Designing an antibody against a stress responsive A/B barrel domain

The target was the stress responsive A/B barrel domain from Bauldia: MHTHTVFFWLKDDVDESGSEAFWKGLDLLTREPHVRDRRIGKPAATSRDVVDSTYACAIVLRFDDLSDHDAYQVSDEHQAFLDACLGMISRVQVYDVAETD

The starting antibody Fv (each chain numbered sequentially; H: marks heavy, L: light, and target residues have no prefix): VH: EVQLVESGGGLVQPGGSLRLSCAASGFTISYSSIHWVRQAPGKGLEWVASIQNFVGLTSYADSVKGRFTISADTSKNTAYLQMNSLRAEDTAVYYCARSRYYGFGGPGGIAYWGQGTLVTVSS VL: DIQMTQSPSSLSASVGDRVTITCRASQSIDNYLAWYQQKPGKAPKLLIYSASYLQSGVPSRFSGSRSGTDFTLTISSLQPEDFATYYCQQYDYSRFGFTFGQGTKVEIK

Backbone model:
């Protein structure tokens, strides 16, 4: 099991139509056939000092193994997402987790 | 192989309209950005319009906003540029183009270009 | 829109010369800059993308670099086939559309 978690920060000048396109891009990206399970969201309304709520969007994707994750990374959907959306992103933070069960 | 073929250019009077087509083969335009770039005789390259088919986003140069419309028909794998209220300064070769697939090195420029189609706006 | 200021507008050079062409963006465009070569009657050809990465099939004598909003195309040893017009282009199009520089014509001396 491989869990791929990504947090996105958007550039300050991304307007409402750009934001809508970005969310559509995430929806289409995360339907890529190797993705077994997907979660997409915004920062939750929590406020402890250790909580980083500065990102705009997050995805949590599950893959059966690293090979499927690698296939996703080179997929047409992934390339189309980067083509459409990379220019809107100011920062990306990725956490890749190998499950211990 | 990736190919882009423009068509629909020709002679048109000022104030007239023309629709350019860009037929794509070797890739599916629904996953691609398609661009129109023009070049007036003896002049440099000028971006005209883009469509991000994956997310449905369109963008236009200020010189053509309100007069030109970019669109795509993904079932025909074809992009279009509808040009209205044409002016003499719109005279140019119009190229259809596609962004490079991402790989090592991050985002790409425009790697695939058609042959161009000539639009002449003259009385 | 963002402006791309390209210089020089033309230059004369001999085979074997080192040629440098510069392009300045009016605002930050990150690394979203490409260089193109165009010969008369032909479509442009992508040389460099992401400011410094060489497109497949482009000779290694071409290189690109960035310092802030200033970008440079270098041809280390000019060849006969390199006499052409060169354009820079920003492609942060989700924010600014695309913008080409005015071009630099490289002519035989």
């Amino acid at each position: 099991m491989h869990t791929h978690t990504v947090f996105f920060w958007l550039k300050d000048d991304v307007d409402e139509s750009g934001s809508e396109a970005f969310w559509k891009g995430l929806d289409l990206l995360t339907r890529e056939p190797h993705v077994r399970d997907r979660r997409i969201g915004k920062p939750a309304a929590t406020s402890r000092d250790v909580v980083d709520s500065t990102y705009a969007c997050a995805i949590v994707l599950r893959f059966d193994d690293l090979s499927d994750h690698d296939a996703y990374q080179v997929s047409d959907e992934h390339q189309a997402f980067l083509d459409a959306c990379l220019g809107m992103i100011s920062r990306v933070q990725v956490y890749d987790v190998a499950e211990t069960d | 192989e990736v190919q882009l073929v423009e068509s629909g250019g020709g002679l048109v009077q000022p104030g007239g309209s023309l629709r350019l087509s860009c037929a794509a083969s070797g890739f599916t335009i629904s996953y691609s950005s398609i661009h129109w770039v023009r070049q007036a005789p003896g002049k440099g390259l000028e971006w005209v319009a883009s469509i991000q088919n994956f997310v449905g986003l369109t963008s236009y140069a200020d010189s053509v906003k309100g007069r030109f419309t970019i669109s795509a028909d993904t079932s025909k794998n074809t992009a279009y540029l509808q040009m209205n209220s044409l002016r003499a300064e719109d005279t140019a070769v119009y190229y259809c183009a596609r962004s490079r697939y991402y790989g090592f090195g991050g985002p790409g420029g425009i790697a695939y270009w058609g042959q161009g189609t000539l639009v002449t706006v003259s009385s | 829109d963002i402006q791309m200021t390209q210089s020089p507008s033309s230059l004369s050079a001999s085979v074997g010369d080192r040629v440098t062409i510069t392009c300045r963006a009016s605002q930050s465009i990150d690394n979203y800059l490409a260089w193109y070569q165009q010969k008369p009657g032909k479509a442009p050809k992508l040389l460099i993308y992401s400011a410094s990465y060489l497109q497949s099939g482009v000779p290694s004598r071409f290189s690109g670099s960035r310092s802030g909003t200033d970008f440079t195309l270098t041809i280390s040893s000019l060849q006969p086939e390199d006499f052409a017009t060169y354009y820079c282009q920003q492609y942060d199009y989700s924010r600014f559309g695309f913008t080409f520089g005015q071009g630099t014509k490289v002519e035989i001396k």

All structures and effects described here were predicted by computation, and none was checked by experiment.

The first trial, H:Ser33Asn, was predicted to impair binding. The serine, in CDR-H1, had hydrogen-bonded to target Asp83. Asparagine can also donate a hydrogen bond, so its extra bulk may have been the problem, but the variant yielded no reliable structure to check.

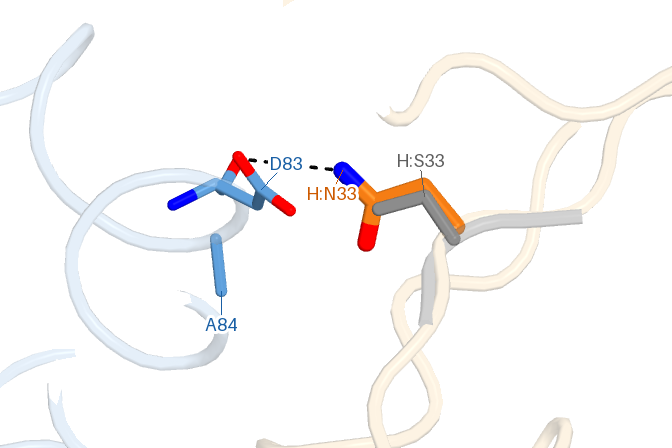
H:Ser33Asn beside target Asp83 and Ala84, with the old side chain gray, the new one orange and target residues blue. Each close-up shows one of several predicted models, with close polar atoms joined by dashes; only those that persist from model to model count as bonds in the text.

Trial 2 paired H:Tyr102Phe with L:Tyr93Thr and left predicted binding about the same. In CDR-H3, the phenylalanine still lay against Leu82 and reached Leu86, but the backbone hydrogen bond to Gln79 disappeared. The threonine bonded to the Gly87 backbone, while L:Arg95 stopped packing against Asp13. Gains and losses may have cancelled, and neither mutation was kept.

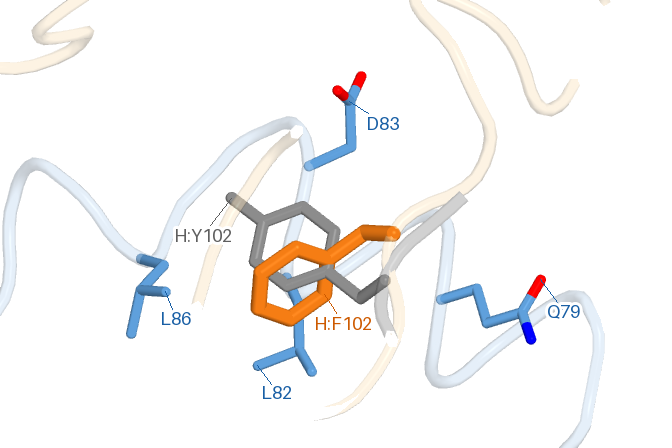
H:Tyr102Phe with target Gln79, Leu82, Asp83 and Leu86.

In trial 3, H:Tyr31Ser and L:Tyr32Phe together were predicted to impair binding. H:Tyr31 had covered Asp76 and Ala80, and L:Tyr32 had rested on Gly87. Losing the heavy-chain ring was a plausible cause, although the variant could not be placed with confidence.

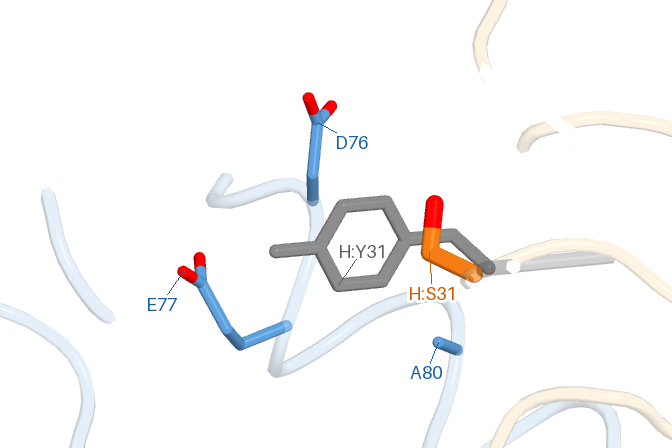
H:Tyr31Ser with target Asp76, Glu77 and Ala80.

Trial 4 combined H:Gln52Asp and L:Tyr93Gly, which impaired predicted binding. Both original residues had grazed Ala84, and the glutamine also brushed Asp83. No dependable structure emerged, but a new carboxylate near Asp83 may have been repelled.

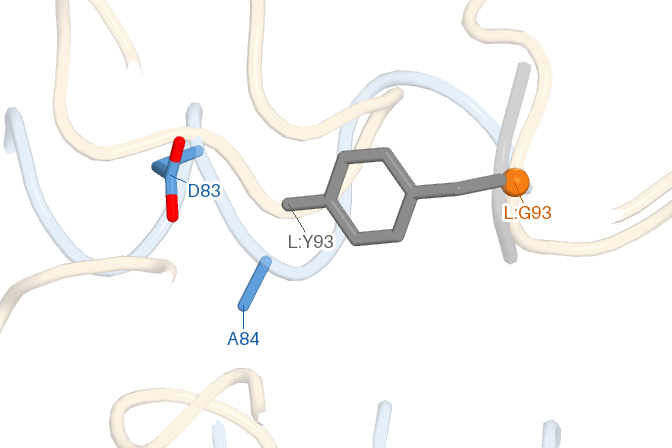
L:Tyr93Gly laid onto the earlier design's pose, with target Asp83 and Ala84.

Trial 5 combined H:Tyr101Arg and L:Tyr93Gly, which were predicted to improve binding greatly and entered the parent sequence, the best design so far. Arginine packed against Gln79 as tyrosine had, glycine made no lasting contact, and the H:Tyr102 backbone gained a hydrogen bond to Asp83. A positive charge probably suited this acidic helix, though the two mutations' contributions could not be separated.

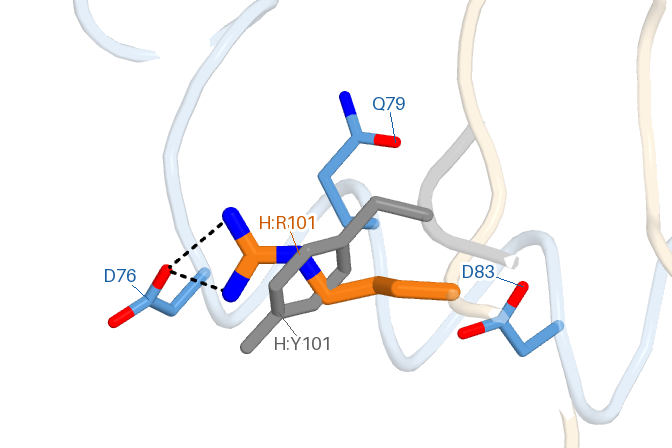
H:Tyr101Arg with target Asp76, Gln79 and Asp83.

H:Tyr102Gln, alone in trial 6, was predicted to impair binding. Tyrosine had lain across Leu82 and Leu86 with its backbone bonded to Asp83, whereas glutamine only skimmed Gln79 and Leu82. A flexible polar amide was probably a poor partner for the leucines.

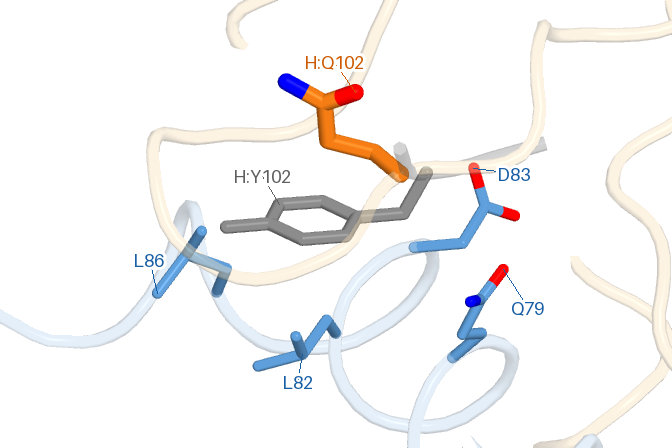
H:Tyr102Gln with target Gln79, Leu82, Asp83 and Leu86.

Trial 7 introduced H:Phe54Tyr and H:Gly103Ser, and predicted binding was impaired. The CDR-H2 ring kept Leu28, Ala80 and Phe81 but lost Glu77. The serine brushed Gln79, and H:Tyr102 gained packing and a backbone hydrogen bond there. The cost of putting a hydroxyl in a largely nonpolar site may have outweighed those gains, or the loop may have needed glycine's flexibility.

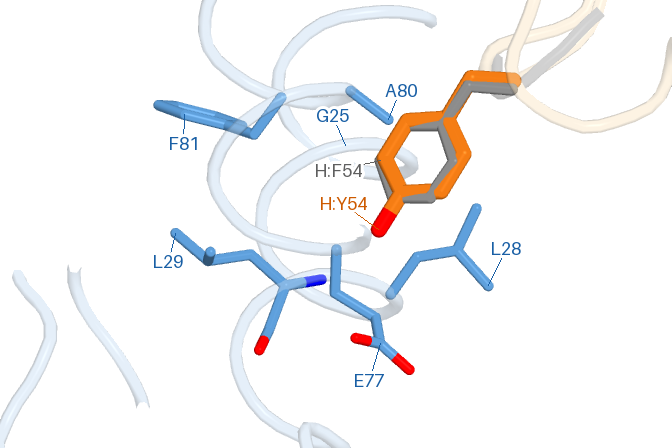
H:Phe54Tyr with target residues including Leu28, Glu77, Ala80 and Phe81.

In trial 8, H:Leu57Ser with L:Arg95Thr was predicted to impair binding severely. Leucine had packed against Ser17 and Ala21, while serine hardly reached Ala21. Arginine had contacted Lys11, despite their like charges, and formed a salt bridge with Asp13; threonine held neither. The antibody shifted, losing the hydrogen bonds from H:Tyr31 to Glu77 and H:Tyr102 to Asp83, and the salt bridge from L:Asp30 to Lys11. The longer side chains may have held it in position.

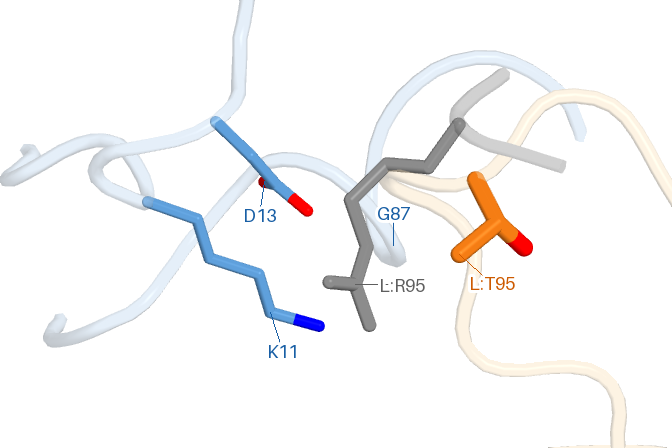
L:Arg95Thr with target Lys11, Asp13 and Gly87.

Trial 9, H:Arg101Tyr plus H:Gly108Ser, was predicted to impair binding. The restored tyrosine lay against Gln79 and Asp83, and neither residue at H:108 made a lasting contact. H:Ser33 and H:Gln52 gained hydrogen bonds, while H:Tyr102 lost its bond to Asp83. The result supported a role for arginine at H:101, although the serine might also have disturbed the loop.

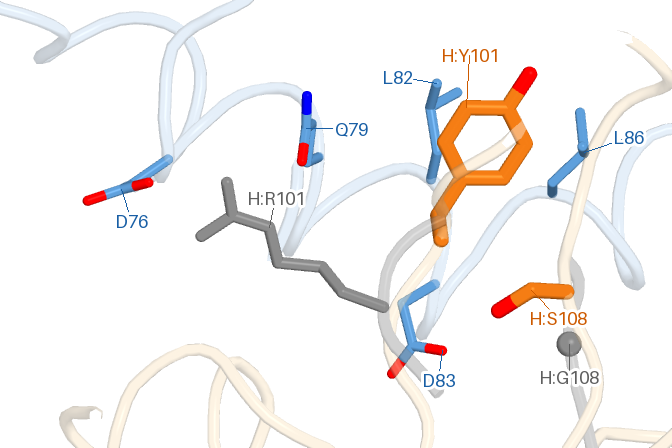
H:Arg101Tyr and H:Gly108Ser with target Asp76, Gln79, Leu82, Asp83 and Leu86.

With H:Val55Leu and H:Tyr102Arg in trial 10, predicted binding was greatly impaired. Valine had fitted against Ala21 and Ala84, and tyrosine against Leu82 and Leu86. Crowding at the alanines or a charge beside the leucines could have been responsible, but the modelled complex was too uncertain to tell.

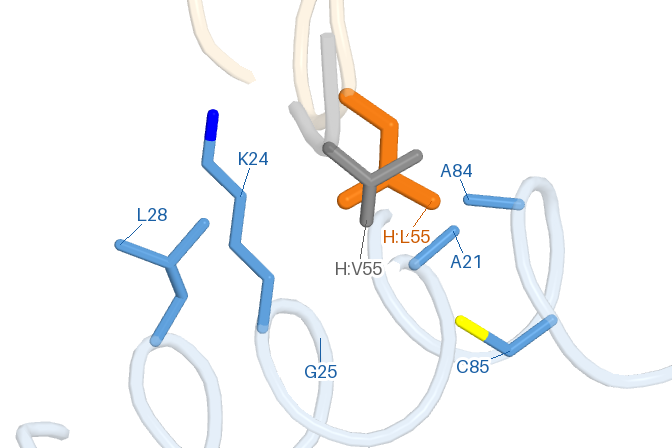
H:Val55Leu with target residues including Ala21, Leu28 and Ala84.

Trial 11 made H:Tyr31Trp and H:Tyr102Pro, leaving predicted binding essentially unchanged, so the parent sequence stood. Tryptophan kept Asp76 and Ala80 and replaced the hydrogen bond to Glu77 with packing. Proline, which has no backbone NH, packed against Leu82 and Asp83, giving up Leu86 and the backbone bond. New hydrogen bonds from H:Ser33 to Asp83 and H:Gln52 to the Ala84 backbone may have compensated.

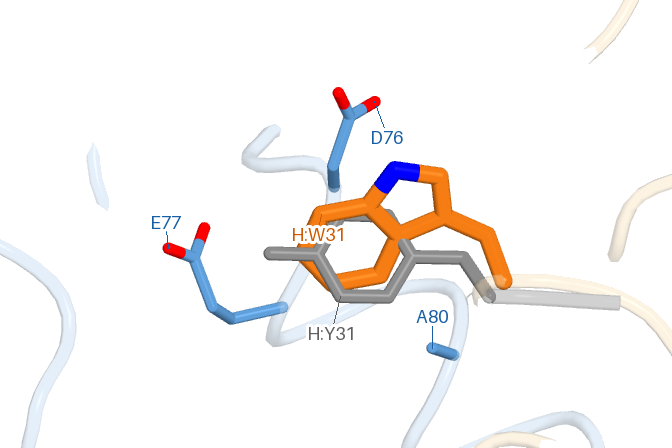
H:Tyr31Trp with target Asp76, Glu77 and Ala80.

H:Arg101His and L:Phe96Tyr, in trial 12, were predicted to impair binding. Histidine only grazed Gln79 and Asp83, and either ring at L:96 scarcely met Asp13. H:Gln52 and H:Tyr102 gained contacts, but H:Leu57 left Ser17 and L:Asp30 lost its salt bridge to Lys11. Shorter and mostly neutral, histidine was probably a weak substitute for arginine.

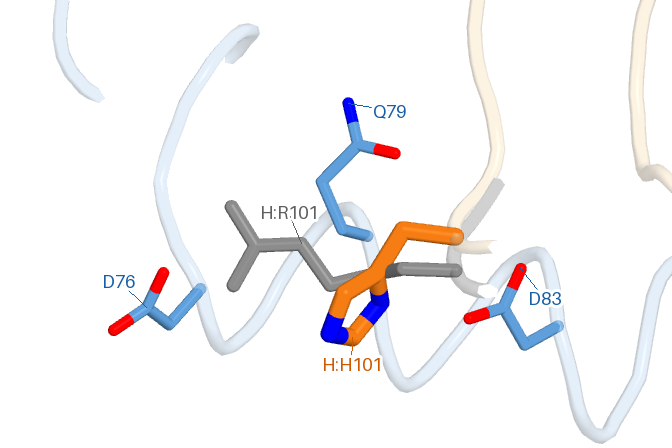
H:Arg101His with target Asp76, Gln79 and Asp83.

Trial 13, L:Gly97Thr, was predicted to improve binding greatly and was carried forward. Neither residue at this CDR-L3 position made a lasting target contact, so direct contacts did not explain the result. Elsewhere, H:Gln52 gained packing against Ala84 and the H:Tyr102 backbone bonded to Gln79, while H:Tyr31 lost its bond to Glu77 and L:Ser94 left Met88. The like-charge pairing of L:Arg95 with Lys11 disappeared, but L:Asp92 came close to Asp13. Threonine restricts the backbone more than glycine and may have steadied the loop.

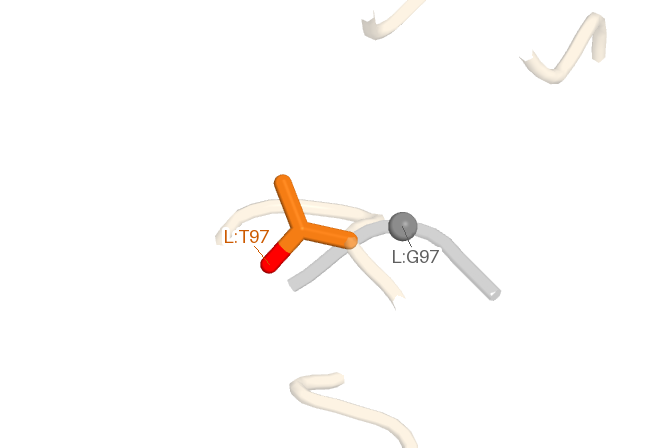
L:Gly97Thr, with no target residue near enough to draw.

In trial 14, H:Phe54Leu impaired predicted binding. Phenylalanine had touched Leu28, Ala80, Phe81 and Ala84, and leucine retained only Leu28. H:Ser33 and H:Arg101 gained hydrogen bonds, while H:Tyr102 lost its bond to Asp83. Being nonpolar was apparently insufficient here without the breadth of the ring.

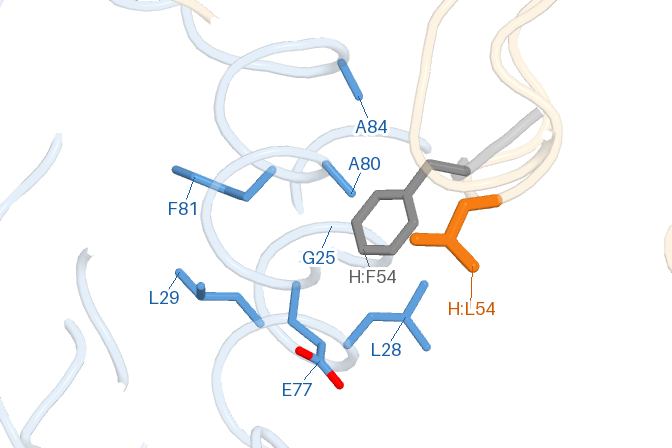
H:Phe54Leu with target residues including Leu28, Ala80, Phe81 and Ala84.

Trial 15 brought in H:Gln52Leu and L:Asp30Phe, which were predicted to impair binding sharply. Leucine lay against Ala84 just as glutamine had, while phenylalanine replaced the salt bridge to Lys11 with simple packing. Losing that charge pair was a likely cause, though removing a polar group near Asp83 may have contributed.

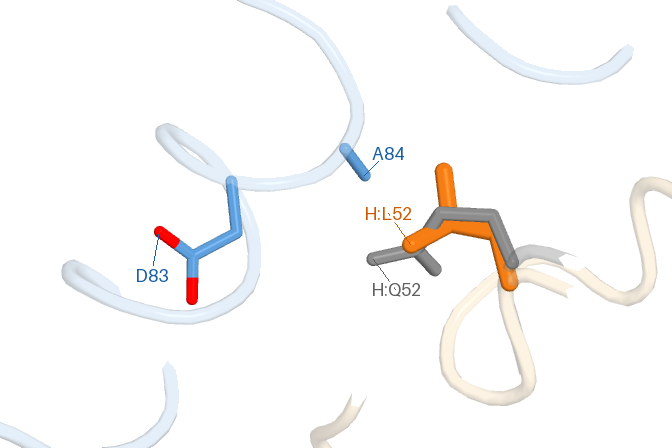
H:Gln52Leu with target Asp83 and Ala84.

For H:Val55Trp with H:Arg101Lys in trial 16, the prediction was greatly impaired binding. The parent's valine had contacted Ala21 and Ala84, and its arginine Gln79; the variant had no trustworthy placement. Since lysine preserved the charge, suspicion fell more on tryptophan's bulk, consistent with the leucine in trial 10, though neither was tested alone.

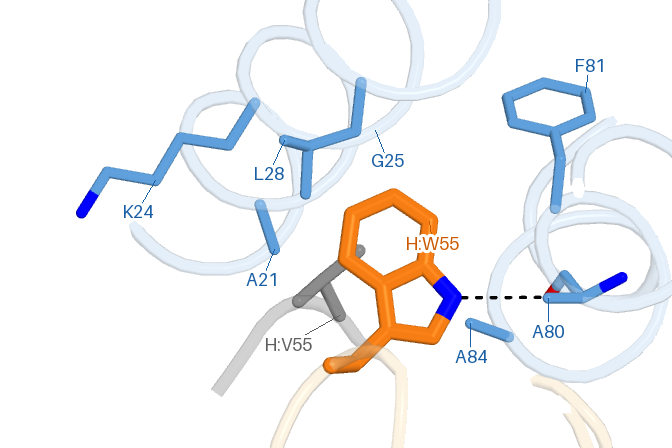
H:Val55Trp with target residues including Ala21, Leu28, Phe81 and Ala84.

Trial 17 joined H:Leu57Asp to L:Arg95Pro and was predicted to impair binding severely. Leucine had rested on Ala21, while arginine by now only brushed Asp13 and Asp15. The new contacts could not be established, but aspartate may have suited the nonpolar contact poorly, and proline may have distorted CDR-L3.

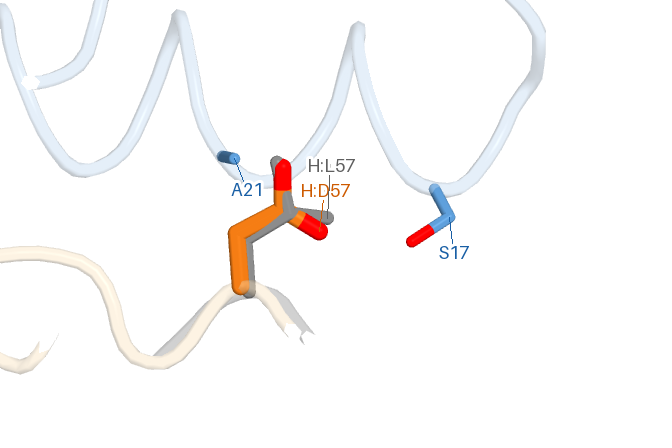
H:Leu57Asp with target Ser17 and Ala21.

In trial 18, H:Ser99Arg and H:Pro107Val were predicted to improve binding, and both were kept. Neither of the old CDR-H3 residues had steadily touched the target in the parent sequence. Arginine formed a salt bridge with Asp83 and hydrogen-bonded to its backbone, while valine packed against Leu86. H:Ser33 gained hydrogen bonds to Asp83 as H:Tyr102 lost its own, and H:Tyr31 gained packing against Glu77. Each new side chain matched its partner's chemistry, so either or both may have helped.

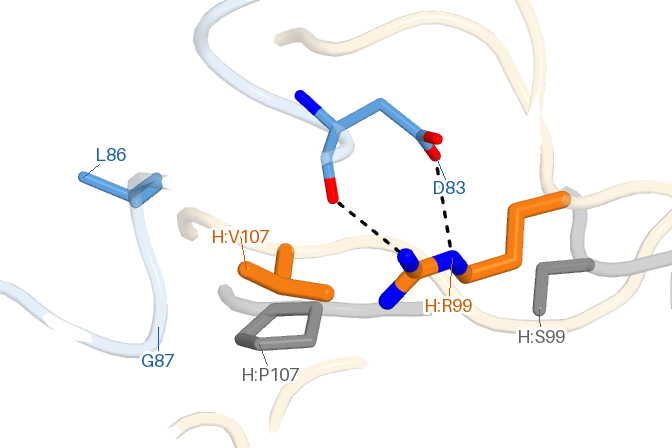
H:Ser99Arg and H:Pro107Val with target Asp83, Leu86 and Gly87.

The best design therefore carried H:Ser99Arg, H:Tyr101Arg, H:Pro107Val, L:Tyr93Gly and L:Gly97Thr. Its interface was modelled with confidence, and its predicted binding was greatly improved over the start.

Final sequence: VH: EVQLVESGGGLVQPGGSLRLSCAASGFTISYSSIHWVRQAPGKGLEWVASIQNFVGLTSYADSVKGRFTISADTSKNTAYLQMNSLRAEDTAVYYCARRRRYGFGGVGGIAYWGQGTLVTVSS VL: DIQMTQSPSSLSASVGDRVTITCRASQSIDNYLAWYQQKPGKAPKLLIYSASYLQSGVPSRFSGSRSGTDFTLTISSLQPEDFATYYCQQYDGSRFTFTFGQGTKVEIK

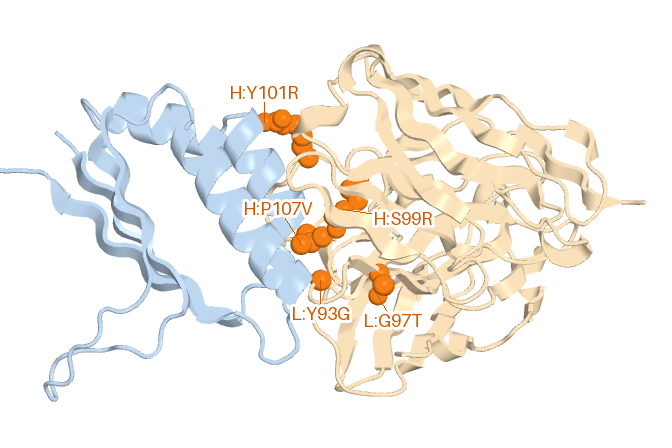
The final complex, with the target pale blue, the antibody pale orange and side chains that differ from the start as orange spheres.

Overall, the predictions favored positive charge and hydrogen-bond donors along the target's acidic helix. In the final model, H:Arg99, H:Ser33 and H:Gln52 converged on Asp83, while H:Arg101 lay against Gln79, formed a salt bridge with Asp76 and bonded to the Val74 backbone. Around these, they favored well-fitted packing: a large aromatic at H:31, phenylalanine at H:54 against Leu28 and Phe81, compact valine at H:55, and leucine at H:57 against Ala21. Valine at H:107 and a ring at H:102 covered the patch formed by Leu82 and Leu86, with phenylalanine and proline each tolerated at H:102 alongside another mutation.

On the light chain, the predictions favored aspartate at L:30 opposite Lys11, arginine at L:95 opposite Asp13, and threonine at L:97, probably for loop shape. They disfavored asparagine at H:33, leucine at H:54 and glutamine at H:102. Less certainly, because those mutations came in pairs, they also argued against shrinking H:31, placing acid at H:52, adding a hydroxyl at H:54, enlarging H:55, making H:57 polar, replacing arginine at H:101, or removing the light chain's salt bridges.